Substitutions in a minibinder against chemotaxis protein CheYIII

The target is chemotaxis protein CheYIII: MSQGSFERIRVLIVEDNAHMSSILRTILQGFGVRSVIETRDAADAFELMRNANPDLALVDYMLGDVDGLEFTRLIRTASDSPNKYLPIVMVSGHTDRSKVLEAINAGVNEYLAKPVRPVDLYNRLVTLIEKPRRFVKTPGYFGPDRRRRQDPRYSGPMRRISDKDGEKS

The starting binder is a 68-residue minibinder: DASNLSDEEFLKIYVAEAARVLYKSGGTDPRGEEIIDKLYEAYQEYLENGDPEELIRKFKEIMEEFYQ

Structure prediction before any mutation:
Amino acid sequence: MSQGSFERIRVLIVEDNAHMSSILRTILQGFGVRSVIETRDAADAFELMRNANPDLALVDYMLGDVDGLEFTRLIRTASDSPNKYLPIVMVSGHTDRSKVLEAINAGVNEYLAKPVRPVDLYNRLVTLIEKPRRFVKTPGYFGPDRRRRQDPRYSGPMRRISDKDGEKS
Amino acid sequence: DASNLSDEEFLKIYVAEAARVLYKSGGTDPRGEEIIDKLYEAYQEYLENGDPEELIRKFKEIMEEFYQ
């Protein structure tokens, strides 16, 4: 991972809690990220996607009155989405499998549990930059490929819900 | 002045230093992971029995170990 990779990334934070937004920004700045854009709500996030063209987003699961899953689905499926392919890391206090599966099925690229550890955010960013997943379209889904990555040394949080389901004929 | 920092401000110092270690060491480097664990343990100890000046001293010592 080169320092130049992180320095040039434009990161959008969609988080209505100011303390959490500040923690995320602080971590990103420690990684050398120079362009961090923060907003509290989904409507502003769509505007920022059009005008600032972020390379990825950190999206809180709970955005006040707006569900982060629904925001993700809108990005993936709305005809006026500014970027249907935007890499998304969902940030959430929910750690149970059903909530993680809901996020994956909404089309997020990575899932990050609260409390946010710098190492976990770092690893998610590296995955998005160095090992991007192709997007797939199936009945009822558009988003990153949901199949689990097979690596003999890997057993971490990059798992997918449909490891065995894969794309089939 | 570090002696007047709140718990939240110390949390930010911890996450900032951990992030710098990760960026320099490449994320999976055991050396960097050890340093980050020491930073976390120092912060947790501070939350339980907190002396802010002791925490600042420990953070400085841990980071000095990393940059040696």

All structures and effects on binding described here are computed predictions, plausible estimates that have not been measured.

In the first design, L22->M within the binding region strongly disfavors predicted binding. In the parent, meaning the best design so far, L22 lies on helix 1 and nestles among target F31, P118, V119 and Y122. With methionine there, the binder has no dependable placement on the target. Both side chains are hydrophobic, but leucine is branched and compact while methionine is longer and more flexible, so the result suggests that this patch selects for shape as well as nonpolar character. The starting sequence remains the parent.

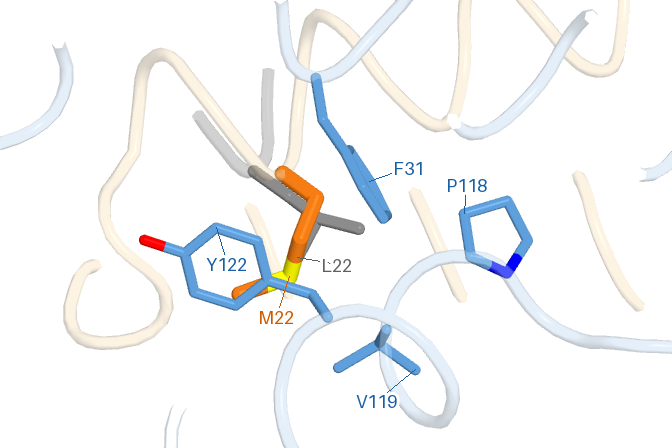
Binder substitution L22->M, with the old side chain in gray, the new one in orange, and target F31, P118, V119 and Y122 in blue. Throughout, dashed lines are the polar contacts of just the one model drawn; a bond that most other predictions lack is treated as absent in the text.

For the A19->I design, predicted affinity falls sharply relative to the parent. The methyl group of binder A19, on helix 1, rests against target I27, G30 and F31, whereas the isoleucine design yields no reliable complex. A glycine in a target helix lets a partner helix approach closely, and a bulky side chain opposite it probably holds the two apart. Alanine is kept.

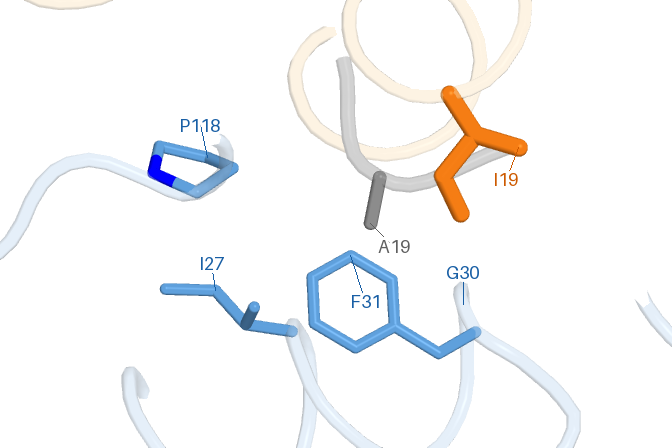
Binder substitution A19->I beside target I27, G30, F31 and P118.

With V15->I, the binder is expected to rank far below the parent. Binder V15 sits one helical turn before A19, in contact with target T26, I27 and P118, and after the substitution the binding mode is uncertain. Isoleucine retains the branching of valine and adds just one carbon, so the size of the loss hints that there is little spare room here.

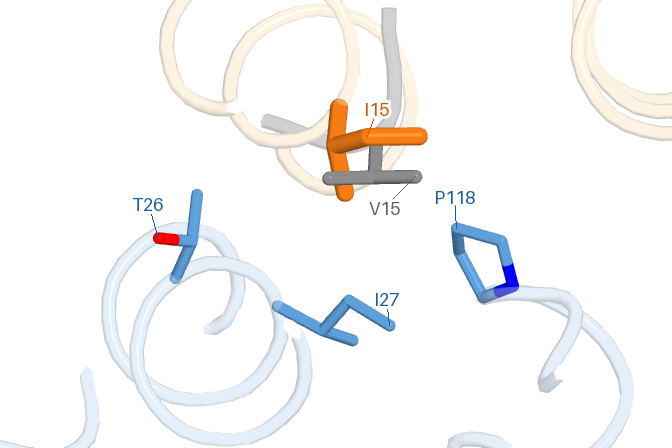
Binder substitution V15->I beside target T26, I27 and P118.

The effect of A19->F + G26->H is to lower predicted affinity greatly. The first substitution puts an aromatic ring where alanine meets target I27, G30 and F31, and the second alters a binder loop residue that only grazes target Y122. No convincing complex emerges. Crowding at position 19 would agree with the isoleucine result there, but the contributions of the two substitutions cannot be separated.

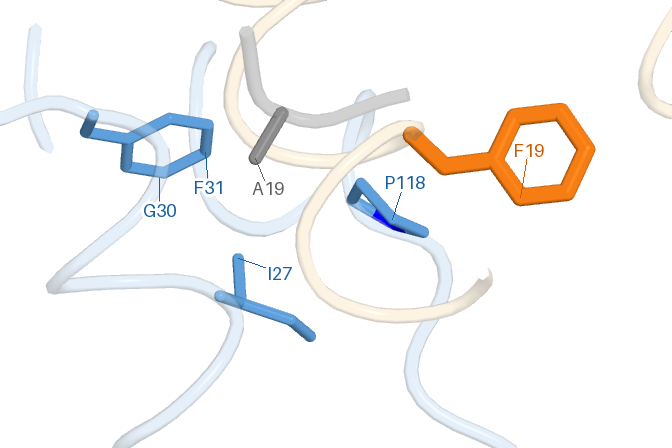
Binder substitution A19->F, overlaid on the parent's pose, with target I27, G30, F31 and P118.

The A16->G design is predicted to bind the target less well. Binder A16, on helix 1, makes only glancing contact with target T26 and G30, yet the glycine design lacks a well-defined bound position. Such light contact hardly explains the loss. A plausible cause is that glycine makes the backbone more flexible and destabilizes the helix that presents the neighboring V15 and A19.

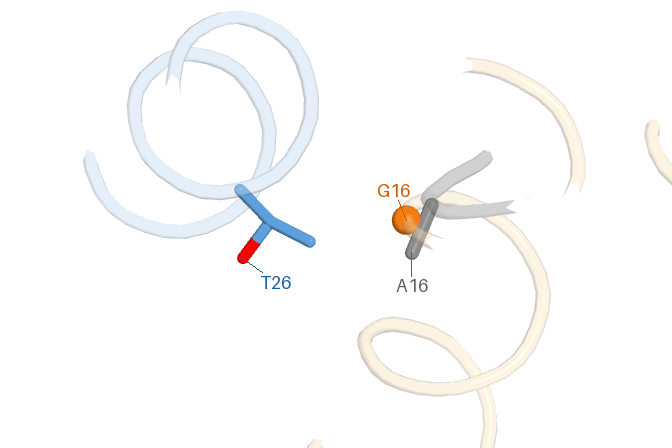
Binder substitution A16->G near target T26.

Combining V15->I + G26->L strongly disfavors binding in the model. The parent's fit of V15 against target T26, I27 and P118, and its light loop contact with target Y122, give way to an unresolved arrangement. Since V15->I causes a large loss alone, the lesson is only that leucine in the loop does not rescue it. The parent is still the starting sequence.

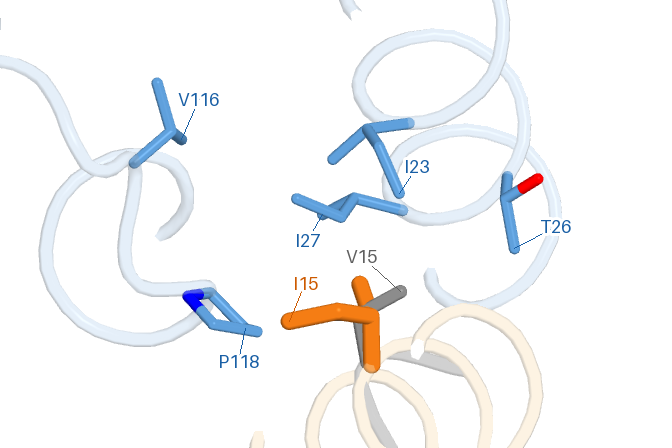
Binder substitution V15->I, superimposed on the parent's pose, with target I23, T26, I27, V116 and P118.

For the L11->Q design, computed affinity rises greatly relative to the parent. Binder L11, on helix 1, leans against target I23. Glutamine preserves that contact and adds a hydrogen bond to target H19. Nearby, binder E8 gives up its own hydrogen bond to H19, and binder V15 gains contact with target I23. Glutamine seems to suit this boundary between polar and nonpolar surface, because its methylene groups can lie against the isoleucine while its amide meets the histidine. This design becomes the parent.

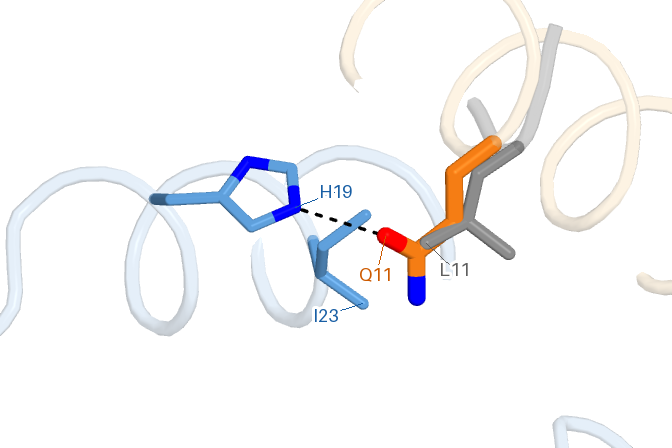
Binder substitution L11->Q beside target H19 and I23.

With Y23->M, the binder is predicted to rank below the new parent. In that parent, Y23 on helix 1 lies against target Q3 and F31 and forms a hydrogen bond to target E7. Methionine still touches Q3 and F31 and also reaches target F6 and Y122, but the hydrogen bond is gone. The added nonpolar contact apparently does not make up for the ring and its hydroxyl, and tyrosine stays.

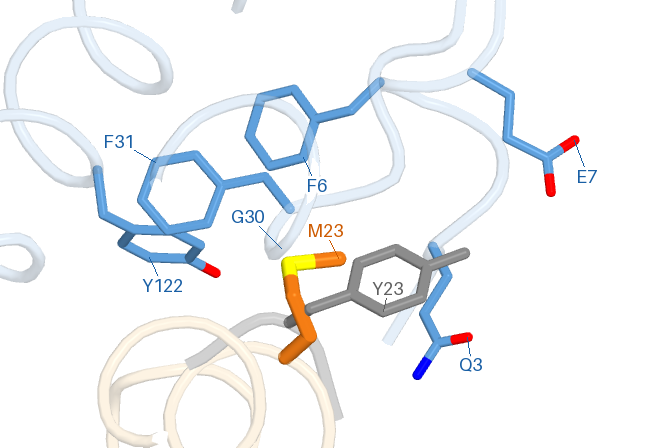
Binder substitution Y23->M among target Q3, F6, E7, G30, F31 and Y122.

Making Q11->V + A19->G lowers modelled affinity steeply, and the binder no longer settles into a clear position. Valine cannot supply the hydrogen bond that glutamine makes to target H19, and glycine removes the methyl group that meets target I27, G30 and F31. Either loss could matter, as could the lower helix propensity of both new residues. The paired substitution does not distinguish these explanations.

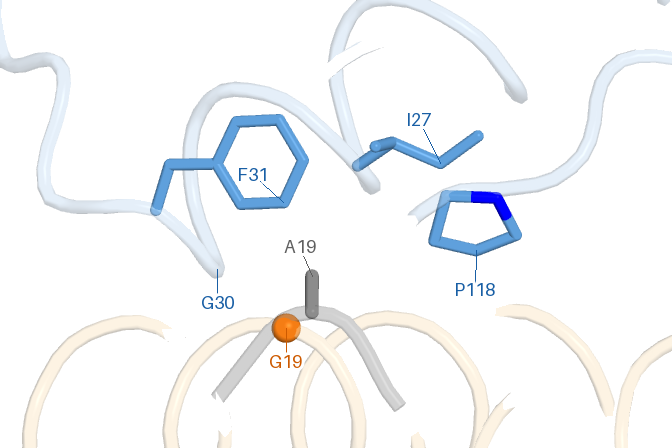
Binder substitution A19->G beside target I27, G30, F31 and P118.

The A18->E design is expected to bind the target more weakly. Binder A18, on helix 1, touches target P118. Glutamate keeps this contact and adds a hydrogen bond to the backbone of target V119, so the contacts alone do not account for the decline. One possibility is that the bond does not repay the cost of drawing a charged group partly out of water. The parent is unchanged.

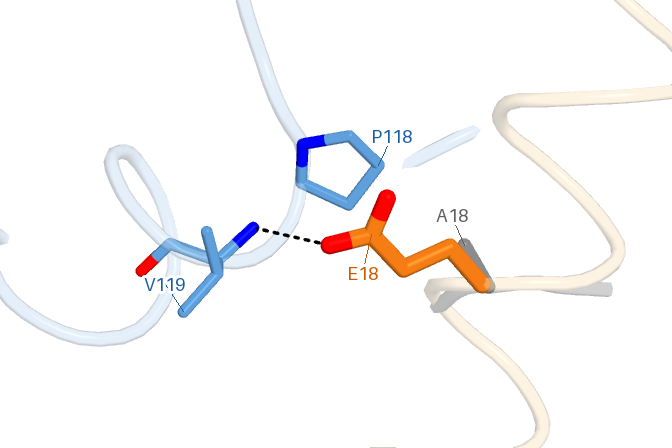
Binder substitution A18->E beside target P118 and V119.

Placing Q11->F in the binding region strongly disfavors predicted binding. Where glutamine bonds to target H19 and rests on target I23, phenylalanine gives no trustworthy bound structure. Its ring is bulky and rigid and has no amide to offer the histidine. Together with the comparison to leucine, this suggests that hydrophobic bulk is a poor replacement for a well-placed polar group at position 11.

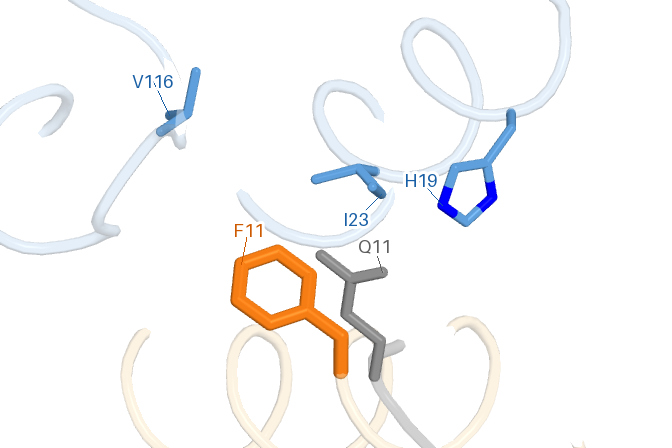
Binder substitution Q11->F beside target H19, I23 and V116.

For the A18->M design, predicted affinity drops far below that of the parent. Alanine makes a compact contact with target P118, while the methionine design cannot be placed with confidence. A nonpolar side chain might seem a natural partner for proline, but this longer one may find no pocket to fill, and it lacks the carboxylate with which glutamate reaches the target backbone.

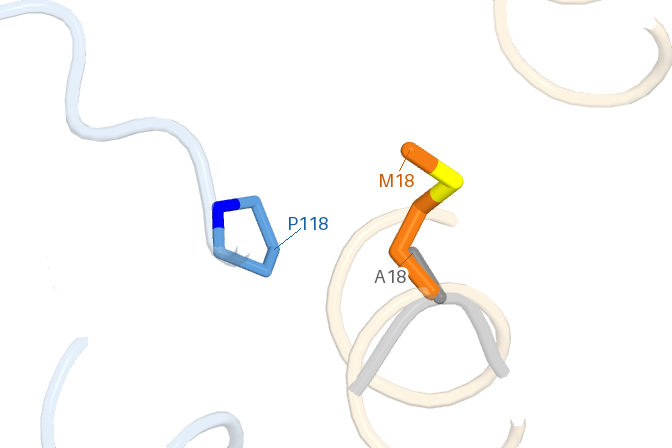
Binder substitution A18->M next to target P118.

With R20->S, the binder ranks alongside the parent in predicted binding. Both arginine and serine at this helix 1 position merely skim target G30. Elsewhere, binder Y14 comes to rest on target P118, and binder Y40, on helix 2, meets target R117, without a clear net benefit. The long, charged side chain appears dispensable, but the substitution is not carried forward.

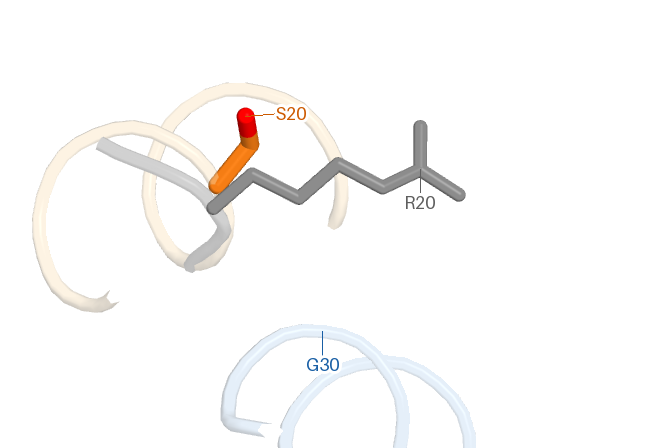
Binder substitution R20->S near target G30.

The substitution K12->Y lowers the computed affinity. Binder K12, on helix 1, forms a hydrogen bond to target S22 and touches target I23. Tyrosine spreads across target H19, S22 and I23 and makes its hydrogen bond to H19 instead. The loss of the bond to S22 may be responsible, or the tyrosine may compete with binder Q11 for the histidine. Covering more of the target does not by itself improve a design.

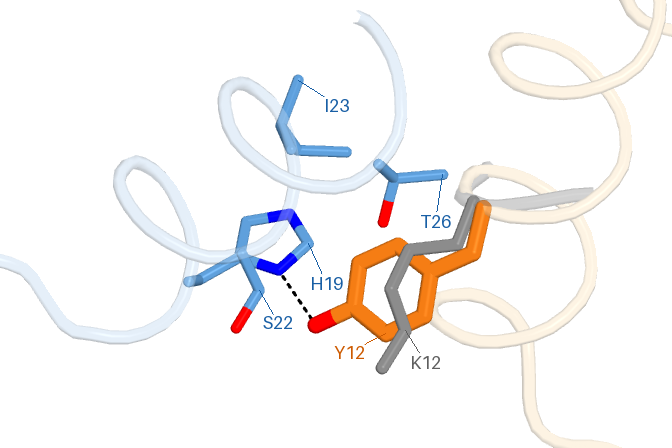
Binder substitution K12->Y beside target H19, S22, I23 and T26.

The G26->N design is predicted to bind about as well as the parent. In the current parent, loop residue G26 uses its backbone to form a hydrogen bond to target Y122, and asparagine does the same. A backbone interaction can survive a change of side chain as long as the loop holds its shape, which probably explains the tolerance. Glycine is retained.

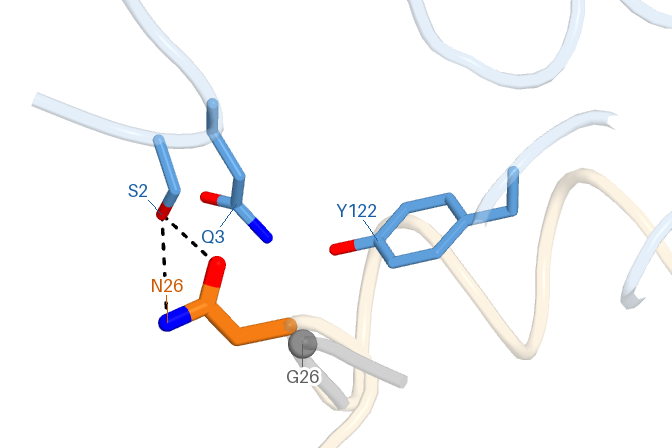
Binder substitution G26->N near target S2, Q3 and Y122.

Introducing Q11->R + R20->F heavily disfavors modelled binding and leaves the geometry of the complex in doubt. Arginine brings a longer, positively charged side chain to the place where glutamine engages target H19 and I23, while phenylalanine puts a ring at a position that scarcely reaches target G30. The earlier sensitivity of position 11 makes it a suspect, but tolerance of serine at position 20 says little about phenylalanine, so neither substitution can be singled out.

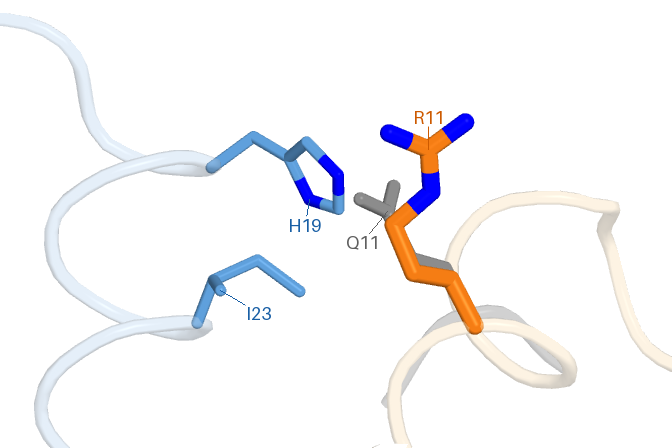
Binder substitution Q11->R, overlaid on the parent's pose, with target H19 and I23.

For the E17->L + A18->E design, predicted affinity rises far above that of the parent. Binder position 17, on helix 1, has no persistent contact with the target as either glutamate or leucine. The new E18 keeps alanine's contact with target P118, bonds to the backbone of target V119, and forms a salt bridge with target R117. In addition, binder Y14 gains a hydrogen bond to R117 and contact with P118, and binder Y40 settles against R117.

On this same parent, A18->E alone is unfavorable and makes no salt bridge, so its value depends on its neighbor. Removing the adjacent negative charge may let E18 turn toward the arginine, or leucine may steady the helix. Because E17->L is not examined alone, the gain must be assigned to the pair. Both substitutions pass into the new parent.

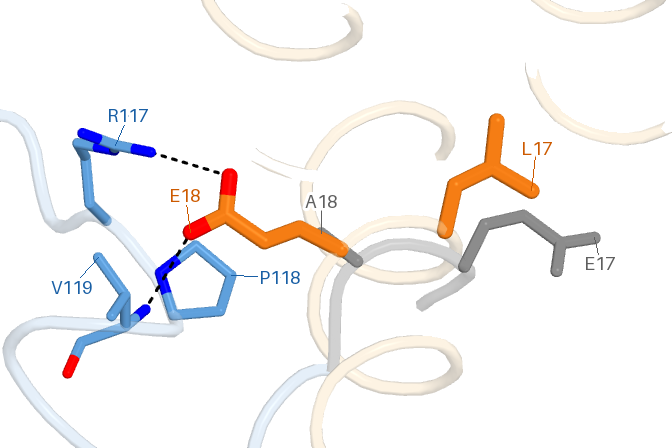
Binder substitutions E17->L + A18->E with target R117, P118 and V119.

With Y14->F, the binder is expected to rank below this parent. Binder Y14, on helix 1, forms a hydrogen bond to target R117 and lies against target P118, whereas phenylalanine retains only a faint contact with R117. The two side chains differ by a hydroxyl group, which probably both supplies the bond and holds the ring in place over the proline. Tyrosine is kept.

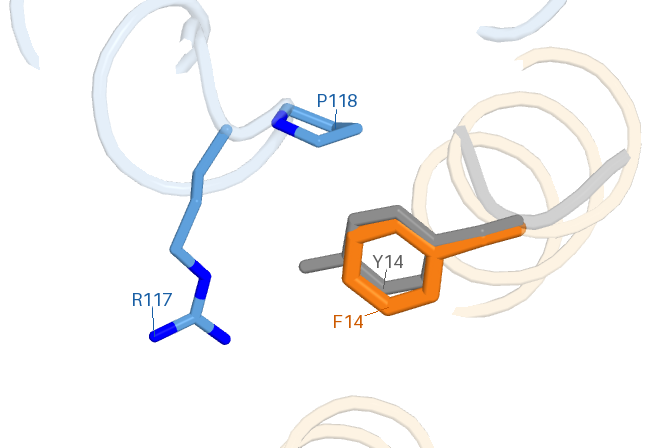
Binder substitution Y14->F beside target R117 and P118.

The best design overall carries L11->Q + E17->L + A18->E. Its interface is modelled with confidence, and it is predicted to bind far better than the starting binder. Its sequence is: DASNLSDEEFQKIYVALEARVLYKSGGTDPRGEEIIDKLYEAYQEYLENGDPEELIRKFKEIMEEFYQ

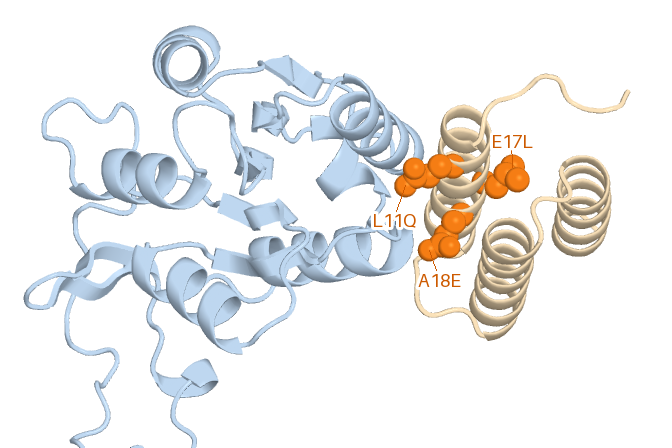
The whole final complex, with the target in pale blue, the binder in pale orange, and the side chains that differ from the start as orange spheres.

Against CheYIII, the predictions favor a binder helix with a closely fitted nonpolar center. Binder V15 lies against target I23, T26, I27 and P118, binder A19 faces target I27, G30 and F31, and binder L22 sits among target F31, P118, V119 and Y122. Size and shape appear critical here, since even isoleucine at position 15 or methionine at position 22 brings a large predicted loss, as does isoleucine at position 19.

Around that center, the predictions favor polar groups with specific partners: glutamine at binder position 11 for target H19, lysine at 12 for target S22, and tyrosine at 23 for target E7. Target R117 is best served by tyrosine at binder position 14 and glutamate at 18, the latter accompanied by leucine at 17, with binder Y40 alongside. Binder positions 20 and 26 accept serine and asparagine, respectively, without benefit. The predictions argue against added bulk in the center, glycine within the binding helix, nonpolar replacements for the hydrogen-bonding side chains, and either methionine at position 18 or a glutamate there that does not reach the target arginine.